Binder design steps against a NUDIX hydrolase

The target is a NUDIX hydrolase from Kyrpidia, possibly one domain of it: MRHSVLVFICALEPLRVLLLKRTAERGGWWQPVTGHVESGERPEEAAGRETREETGWMPDRLIRTPWTAQFEHLGQTYRHTVWIACCPRPFVPHLSSEHTDSRWVDPGRAEKMLFWPDNRELLFRVTDWLERQRRMDGGIT

The starting binder is a nanobody, numbered, like the target, sequentially along the chain shown: QVQLVESGGGLVQAEGSLRLSCLVSGDYLSVFLMGWYRQAPGKQREFVARIEILGSIKYADSVRGRFTISKDNSKKTLYLQMGSLQPEDTAVYYCRLNGFNSYWGQGTQVTVSS

Predicted structure:
Amino acid sequence: MRHSVLVFICALEPLRVLLLKRTAERGGWWQPVTGHVESGERPEEAAGRETREETGWMPDRLIRTPWTAQFEHLGQTYRHTVWIACCPRPFVPHLSSEHTDSRWVDPGRAEKMLFWPDNRELLFRVTDWLERQRRMDGGIT
Amino acid sequence: QVQLVESGGGLVQAEGSLRLSCLVSGDYLSVFLMGWYRQAPGKQREFVARIEILGSIKYADSVRGRFTISKDNSKKTLYLQMGSLQPEDTAVYYCRLNGFNSYWGQGTQVTVSS
């Protein structure tokens, strides 16, 4: 079992999601921050490290979600843990060599831009949940 | 799983002060809306204060300027500093943590005598 993290970076005012475009050599698709958990590294550490490496931004807080995704590739099972990193407003990321572009987009556009269906489903869960929290400001029913 | 233990309640005279604590055990990273609610005898539970996702703080109008909410992430503890207490503040105070699940403490009694 190989472990990786998937980090959805969300600006909250208004709700926007940061997507990164892979280099053409690596497929050229739009994705959230993702990367492997290193030996001896906790998933929360990997989530912070990958976010810093791919965007130049150090989130003040990572939110652990209850969601995971599993894939099998070449006889190896991979498990993604899903994280949310929040900021008040979009910022200009400092991209690594793995990505050629970045965009802050609303949830509907993000769903259309994401290449992998599993990422679209996870995006929907993340943004739906964040919208619920914003609407429930101060009150829980 | 997340568990909450409130402490710091008690009997205090009007104009007095109390500090409530809420110790969080379990998956602290899965919770991010942290707050206090209270319920007086015969009344509905009401909002007192909370710390929002980005760290901004909200207070009920009835406590603004008298109560201060804070947290210490290293101790996994949420606090409510209550000052200028009045008999109307008498209630059971509940710690609430909200994330993908919602968690309530068992409550701690605050009684303010005249």
């Amino acid at each position: 079992m190989r472990h990786s993290v998937l980090v959805f970076i969300c600006a909250l005012e208004p709700l926007r999601v940061l997507l990164l475009k892979r280099t053409a050599e690596r497929g050229g698709w739009w994705q959230p921050v993702t990367g492997h958990v290193e030996s001896g590294e906790r998933p929360e550490e990997a989530a912070g490290r990958e976010t810093r490496e791919e965007t130049g931004w150090m989130p003040d807080r990572l939110i652990r979600t209850p969601w995971t995704a599993q894939f099998e590739h070449l006889g190896q099972t991979y498990r993604h843990t899903v994280w949310i990193a929040c900021c008040p407003r979009p910022f200009v990321p400092h991209l690594s060599s793995e990505h050629t572009d970045s965009r802050w987009v609303d949830p509907g556009r993000a769903e259309k831009m994401l290449f992998w269906p599993d990422n679209r489903e996870l995006l929907f869960r993340v943004t739906d949940w964040l919208e619920r929290q914003r609407r429930m400001d101060g009150g829980i029913t | 799983q997340v568990q909450l233990v409130e402490s710091g309640g008690g009997l205090v005279q009007a104009e007095g002060s109390l500090r409530l604590s809420c110790l969080v055990s379990g998956d602290y990273l899965s919770v991010f809306l942290m707050g206090w609610y209270r319920q007086a005898p015969g009344k509905q539970r009401e909002f007192v204060a909370r710390i929002e996702i980005l760290g901004s703080i909200k207070y009920a109008d009835s406590v603004r300027g008298r109560f201060t909410i804070s947290k210490d992430n290293s101790k996994k503890t949420l606090y409510l500093q209550m000052g200028s207490l009045q008999p109307e503040d008498t209630a059971v105070y509940y710690c609430r943590l909200n994330g993908f699940n919602s968690y309530w403490g068992q409550g701690t009694q605050v009684t303010v005598s005249s």

Every structure and every effect described here is computed, and no laboratory binding measurement stands behind any of them.

1. Problem: We would like to know, if possible, whether changing glycine 55 to aspartate, in the binder's CDR2, should be considered a downgrade from the incumbent, which at this point is the starting design. Solution: No, it is a predicted upgrade, and it becomes the new incumbent. Neither the old glycine nor the new aspartate keeps a steady contact with the target, so the contacts do not fully explain the gain. Elsewhere, the side chain of binder Ser30 gains a hydrogen bond to the backbone of target Arg64, while binder Phe32 gives up its packing on target Gln133. One possible reason is charge: aspartate brings a negative charge towards a target surface that carries Arg61 and Arg64.

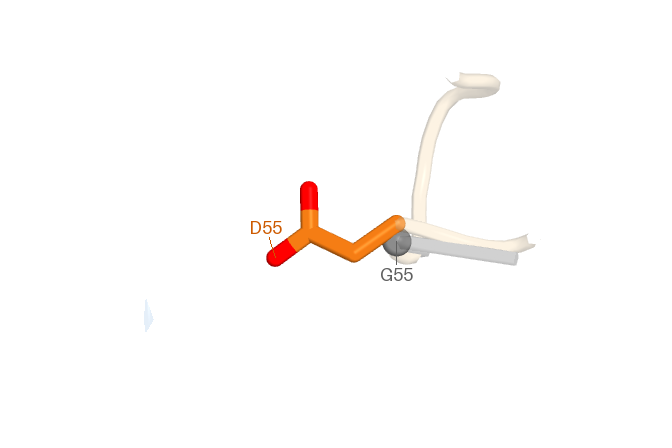
Glycine 55 to aspartate, with the old side chain gray and the new one orange; target residues are blue in these close-ups, but none is close enough to be drawn here. Only one of the repeated predictions is pictured each time, with dashes for its possible hydrogen bonds; the discussion ignores those that don't recur across predictions.

2. Problem: Is the variant with leucine 54 to phenylalanine, also in CDR2, worse at binding the target than the incumbent? Solution: Yes, it is predicted to be far worse, and the incumbent stays. Leu54 sits against target Leu12, Cys86, Cys87 and Pro88, a mostly greasy patch that suits its own greasy side chain. Phenylalanine is greasy too, but larger, and the model no longer places the binder with confidence. Without a dependable pose, the contacts cannot say why.

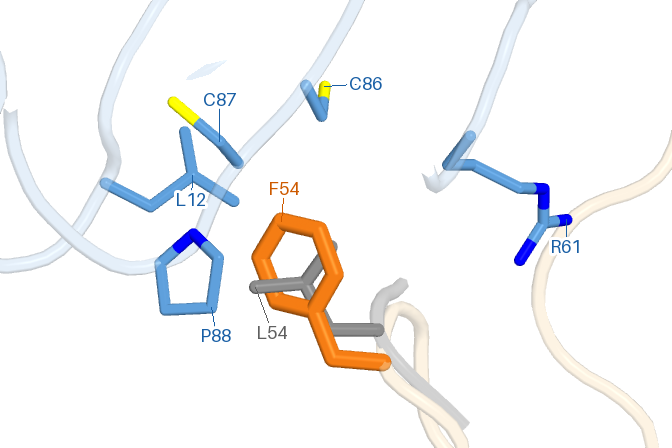
Leucine 54 to phenylalanine, drawn with target Leu12, Arg61, Cys86, Cys87 and Pro88.

3. Problem: I was wondering whether you might tell me if phenylalanine 100 to tryptophan, in CDR3, makes this a weaker binder of the target. Solution: Yes, a weaker binder is predicted, and the incumbent stays. Phe100 packs against target Ile63, Thr65, Pro66, Trp67 and Trp129. Tryptophan keeps all of these but Ile63, and its side chain adds a hydrogen bond to the backbone of Arg64. In exchange, the bond from binder Ser30 to that same backbone disappears. The larger ring system probably fits this pocket less neatly, despite being aromatic.

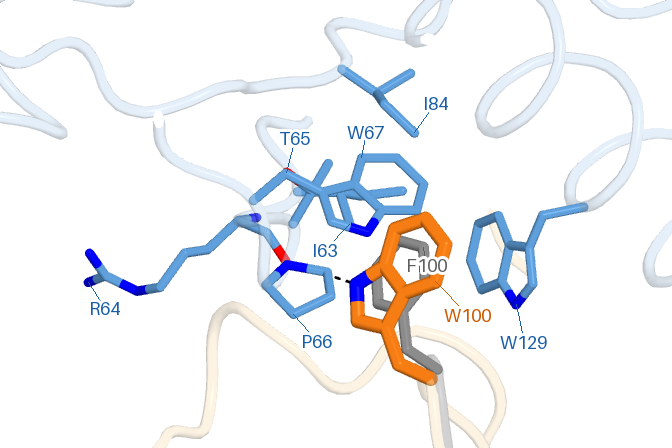
Phenylalanine 100 to tryptophan, drawn with target Ile63, Arg64, Thr65, Pro66, Trp67, Ile84 and Trp129.

4. Problem: I need a binder at least as good as the incumbent. Does glycine 99 to arginine, next door in CDR3, clear that bar? Solution: No, it is predicted to fall far short, and the incumbent stays. Gly99 contributes a hydrogen bond from its backbone to target Trp129. With arginine there, no reliable pose remains in which to find that bond. Going from no side chain to a long, charged one is a likely source of trouble.

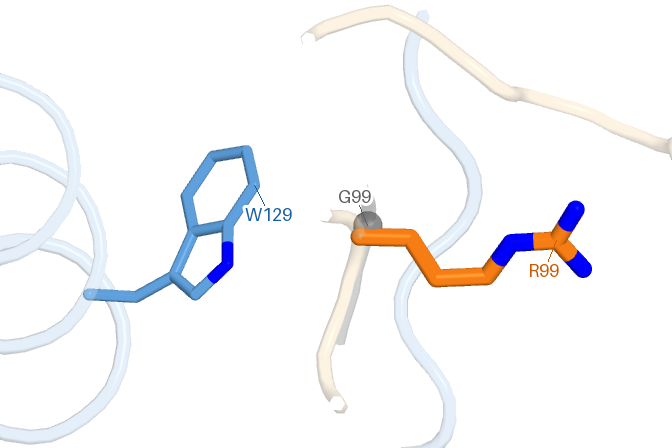
Glycine 99 to arginine, drawn with target Trp129.

5. Problem: We would like to know, if possible, whether a double variant, leucine 29 to glutamine in CDR1 with phenylalanine 100 to aspartate in CDR3, should be considered a downgrade from the incumbent. Solution: Yes, a large predicted downgrade, and the incumbent stays. Leu29 packs on target Glu44 and Trp83 and shares a backbone hydrogen bond with Arg64, while Phe100 fills its pocket of Ile63, Thr65, Pro66, Trp67 and Trp129. The variant has no trustworthy pose. Both mutations replace a greasy side chain with a polar or charged one, which plausibly hurts, but this step cannot divide the blame.

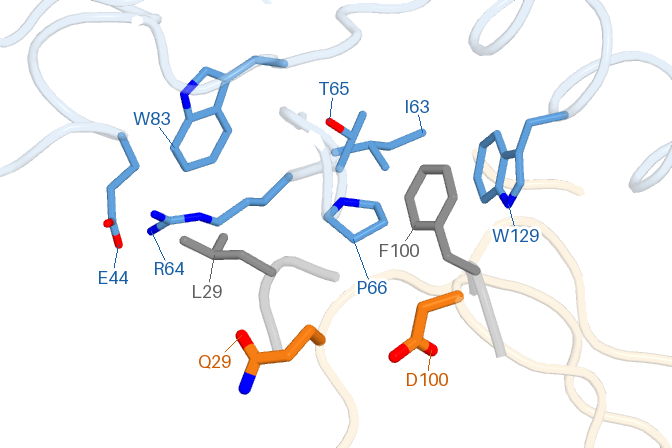
Phenylalanine 100 to aspartate and leucine 29 to glutamine, drawn with target Glu44, Ile63, Arg64, Thr65, Pro66, Trp83 and Trp129.

6. Problem: Is the variant with phenylalanine 100 to asparagine, and nothing else, worse at binding the target than the incumbent? Solution: Yes, it is predicted to be far worse, and the incumbent stays. The ring of Phe100 rests among Ile63, Thr65, Pro66, Trp67 and Trp129 of the target. Asparagine is smaller and polar, so it probably cannot replace that greasy packing, and the model finds no pose it can stand behind.

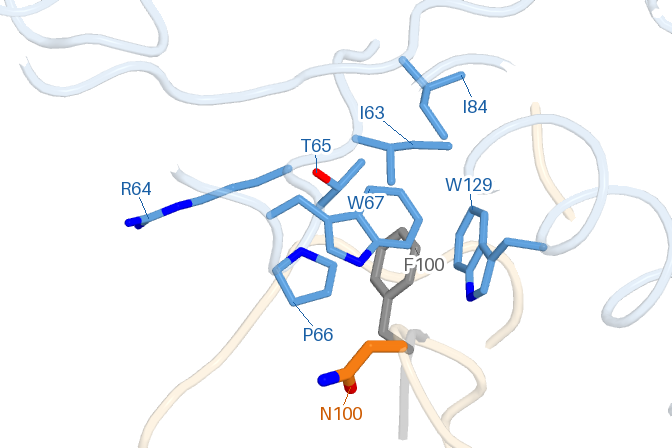
Phenylalanine 100 to asparagine, drawn with target Ile63, Arg64, Thr65, Pro66, Trp67, Ile84 and Trp129.

7. Problem: I was wondering whether you might tell me if serine 30 to tyrosine, in CDR1, makes this a weaker binder of the target. Solution: Yes, a weaker binder is predicted, and the incumbent stays. The small side chain of Ser30 makes a hydrogen bond to the backbone of target Arg64. Tyrosine packs against Arg64 instead, and the hydrogen bond is gone. It seems that the added bulk does not repay the lost polar contact.

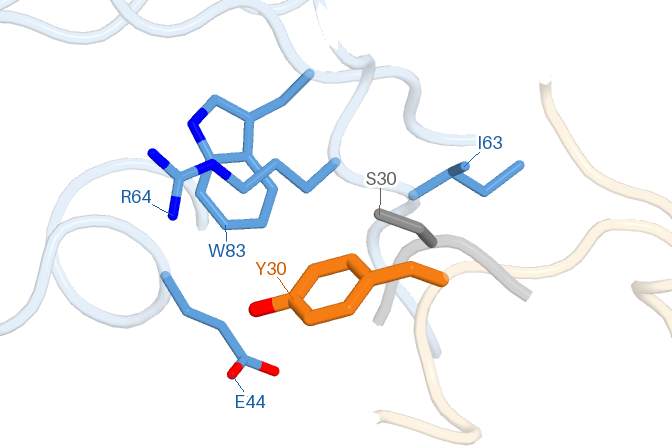
Serine 30 to tyrosine, drawn with target Glu44, Ile63, Arg64 and Trp83.

8. Problem: I need a binder at least as good as the incumbent. Does phenylalanine 100 to serine clear that bar? Solution: No, it is predicted to fall far short, and the incumbent stays. Serine is tiny and polar where Phe100 is broad and greasy, so it probably leaves the pocket formed by target Ile63, Thr65, Pro66, Trp67 and Trp129 largely empty. Again the model cannot settle on a pose.

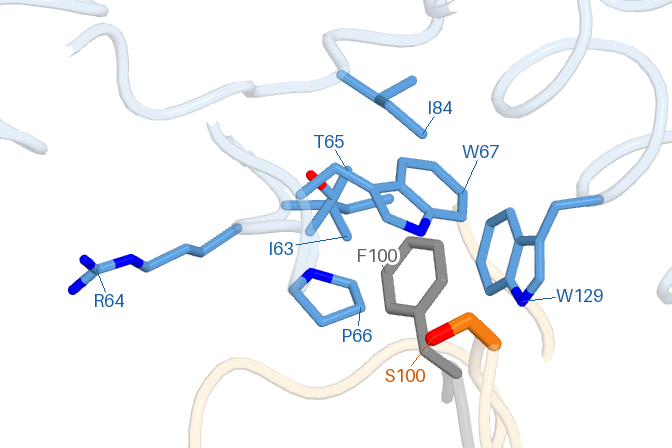
Phenylalanine 100 to serine, drawn with target Ile63, Arg64, Thr65, Pro66, Trp67, Ile84 and Trp129.

9. Problem: We would like to know, if possible, whether another double variant, arginine 96 to histidine with phenylalanine 100 to leucine, both in CDR3, should be considered a downgrade from the incumbent. Solution: Yes, a large predicted downgrade, and the incumbent stays. Arg96 has only light contact with target Met136, Ile140 and Thr141, whereas Phe100 packs on Ile63, Thr65, Pro66, Trp67 and Trp129. Leucine remains greasy but loses the aromatic ring, which may matter beside two tryptophans. Still, the mutations arrive together and the pose is unreliable, so neither can be singled out.

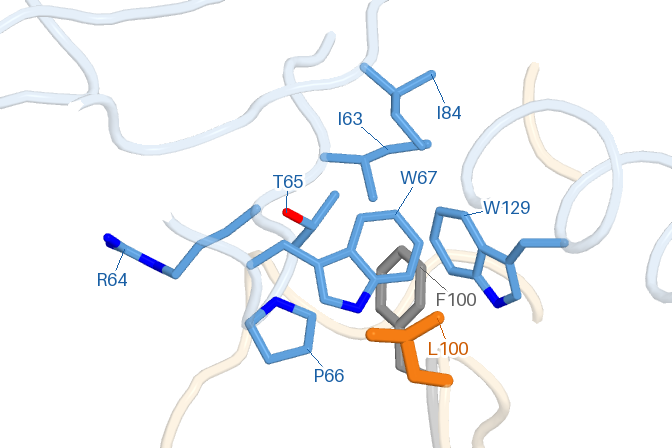
Phenylalanine 100 to leucine, drawn with target Ile63, Arg64, Thr65, Pro66, Trp67, Ile84 and Trp129.

10. Problem: Is the variant with leucine 33 to proline, in CDR1, worse at binding the target than the incumbent? Solution: No, it is predicted to be better, and it becomes the new incumbent. Leu33 only grazes target Gln133, while Pro33 packs on both Trp129 and Gln133. Around it, the backbone of binder Ser30 now bonds to Arg61 in place of its side chain's bond to the Arg64 backbone, Phe47 packs on Met136, and the Arg50 side chain reaches the backbone of Arg135. Proline's rigidity may help to hold the loop in a favorable shape.

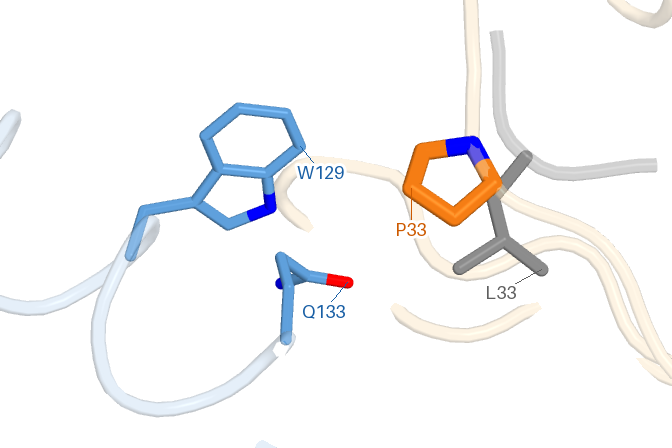
Leucine 33 to proline, drawn with target Trp129 and Gln133.

11. Problem: I was wondering whether you might tell me if leucine 54 to phenylalanine, this time joined by asparagine 98 to serine in CDR3, makes this a weaker binder of the target. Solution: Not weaker, just equivalent by prediction, so the incumbent stays. Phe54 packs on the same Leu12, Cys86, Cys87 and Pro88 as Leu54. Asn98 lightly touches Trp129, Gln133 and Gly138, while Ser98 makes a backbone hydrogen bond to Trp129. Binder Arg50 gains contacts with Gln133, Asp137 and Gly138, but Ser30 loses its backbone bond to Arg61. These gains and losses may roughly cancel. Phenylalanine 54 can evidently be modelled here, though the step does not show what makes the difference from its earlier failure.

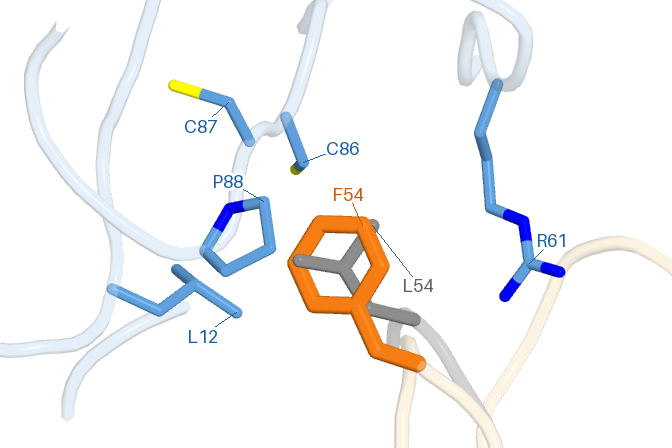
Leucine 54 to phenylalanine, drawn with target Leu12, Arg61, Cys86, Cys87 and Pro88.

12. Problem: I need a binder at least as good as the incumbent. Does the pair glutamate 52 to leucine in CDR2 and glycine 99 to aspartate in CDR3 clear that bar? Solution: Yes, and it is predicted to surpass it, becoming the new incumbent. Position 52 only brushes Gln133 before and after, and position 99 keeps its backbone hydrogen bond to Trp129. The visible gains lie elsewhere: the backbone of Val31 bonds to Arg61, and the Arg50 side chain bonds to both the backbone and the side chain of Gln133. Losing the negative charge of Glu52, not far from target Asp137, may help, but the two mutations are not separated.

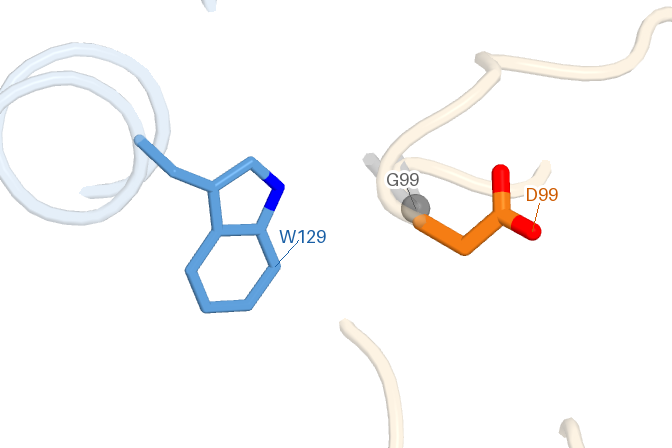
Glycine 99 to aspartate, drawn with target Trp129.

13. Problem: We would like to know, if possible, whether tyrosine 59 to phenylalanine in CDR2 together with asparagine 98 to arginine in CDR3 should be considered a downgrade from the incumbent. Solution: Yes, a large predicted downgrade, and the incumbent stays. Position 59 touches Met136 only lightly, with either residue. Asn98 has light contacts with Trp129, Gln133 and Gly138, whereas Arg98 packs on Gln133 and comes close to target Arg132. Two positive charges near each other are a plausible cause, though the pair alone does not prove it.

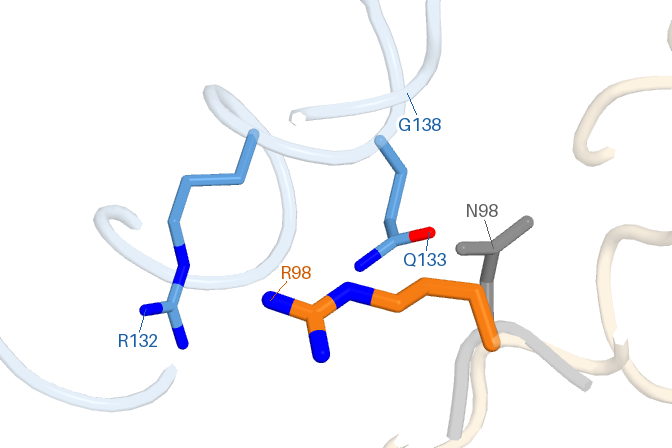
Asparagine 98 to arginine, drawn with target Arg132, Gln133 and Gly138.

14. Problem: Is the variant with leucine 52 to asparagine and isoleucine 53 to phenylalanine, neighbors in CDR2, worse at binding the target than the incumbent? Solution: Yes, it is predicted to be far worse, and the incumbent stays. Asn52 gains a side-chain hydrogen bond to the backbone of Gln133. Ile53 packs on Leu12, Cys86, Trp129 and Gln133; Phe53 gives up Cys86 but adds Ile63 and Leu130. Meanwhile Val31 loses Ile63, Pro33 loses Trp129 and Arg50 loses its bond to the Gln133 side chain. The bulkier ring may push neighbors out of place, but the mutations come as a pair.

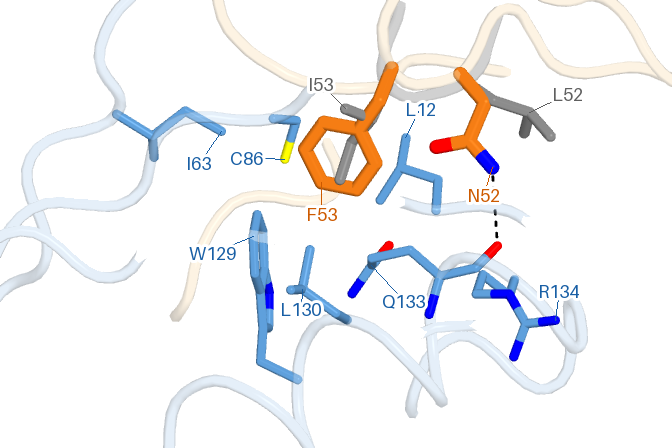
Isoleucine 53 to phenylalanine and leucine 52 to asparagine, drawn with target Leu12, Ile63, Cys86, Trp129, Leu130, Gln133 and Arg134.

15. Problem: I was wondering whether you might tell me if tyrosine 59 to phenylalanine, on its own, makes this a weaker binder of the target. Solution: Not weaker, just equivalent by prediction, so the incumbent stays. Both residues merely graze Met136, and the hydroxyl that phenylalanine lacks has no recorded bond to the target. This also suggests that arginine 98 accounts for most of the loss when the two are combined.

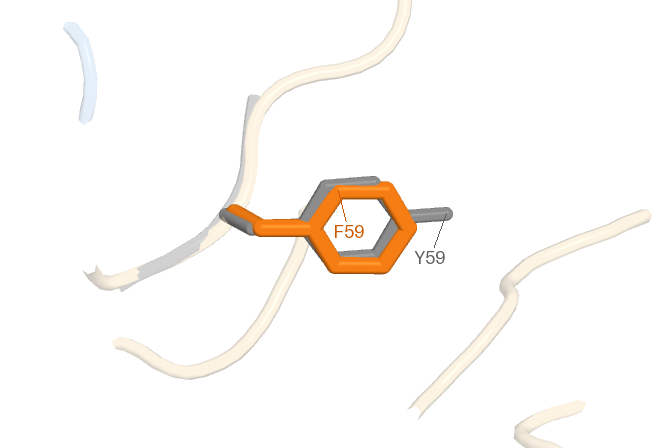
Tyrosine 59 to phenylalanine, with no target residue close enough to be drawn.

16. Problem: I need a binder at least as good as the incumbent. Does isoleucine 53 to valine in CDR2 with phenylalanine 100 to methionine in CDR3 clear that bar? Solution: No, it is predicted to fall far short, and the incumbent stays. Ile53 packs on Leu12, Cys86, Trp129 and Gln133, and Phe100 on Ile63, Thr65, Pro66, Trp67, Ile84 and Trp129. Valine is slightly smaller, and methionine is greasy but not aromatic, so packing probably suffers. No dependable pose survives to show which mutation matters more.

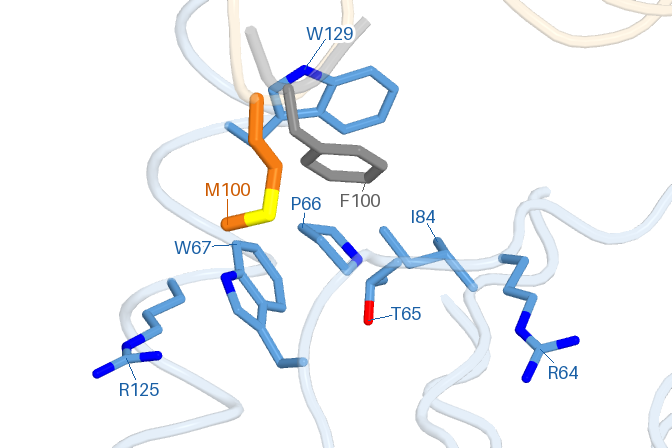
Phenylalanine 100 to methionine, laid onto the earlier design's pose and drawn with target Arg64, Thr65, Pro66, Trp67, Ile84, Arg125 and Trp129.

The best design overall is the incumbent from step 12, carrying aspartate 55, proline 33, leucine 52 and aspartate 99, and it is predicted to be far better than the start: QVQLVESGGGLVQAEGSLRLSCLVSGDYLSVFPMGWYRQAPGKQREFVARILILDSIKYADSVRGRFTISKDNSKKTLYLQMGSLQPEDTAVYYCRLNDFNSYWGQGTQVTVSS

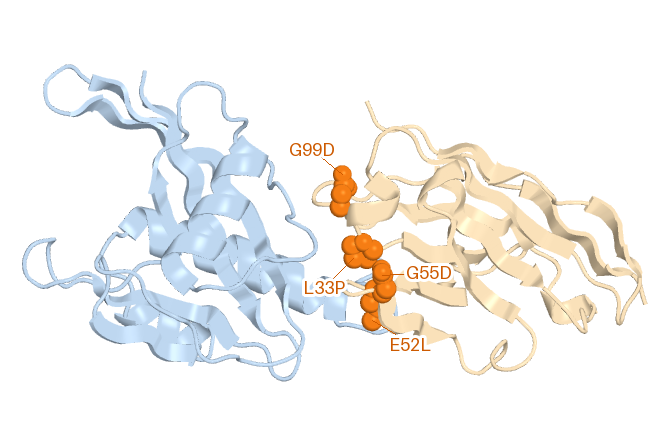
The whole final complex, target pale blue and binder pale orange, with the side chains that differ from the start as orange spheres.

What does this target want from a binder? The predictions favor a phenylalanine at position 100, set among Ile63, Thr65, Pro66, Trp67, Ile84 and Trp129. Asparagine and serine there fail badly on their own, and tryptophan is worse too; aspartate, leucine and methionine fail only in pairs, so their share is less certain. Positions 53 and 54 want greasy side chains against Leu12 and Cys86. Isoleucine and leucine serve well, while the results for phenylalanine 54 conflict and changes at 53 are never tested alone.

At position 33, proline is favored against Trp129 and Gln133. At position 50, the arginine carries a polar network with Gln133, Arg135 and Asp137; it is never varied, so keeping it is only a sensible inference. Position 55 favors aspartate, which in the final model forms a salt bridge with Arg61, and position 30 favors a small serine over tyrosine.

Above all, the predictions advise against polar replacements at position 100 and against arginine at position 99. Arginine 98, near Arg132, also looks unwise. Leucine 52 and aspartate 99 are favored as a pair, with their separate merits unresolved.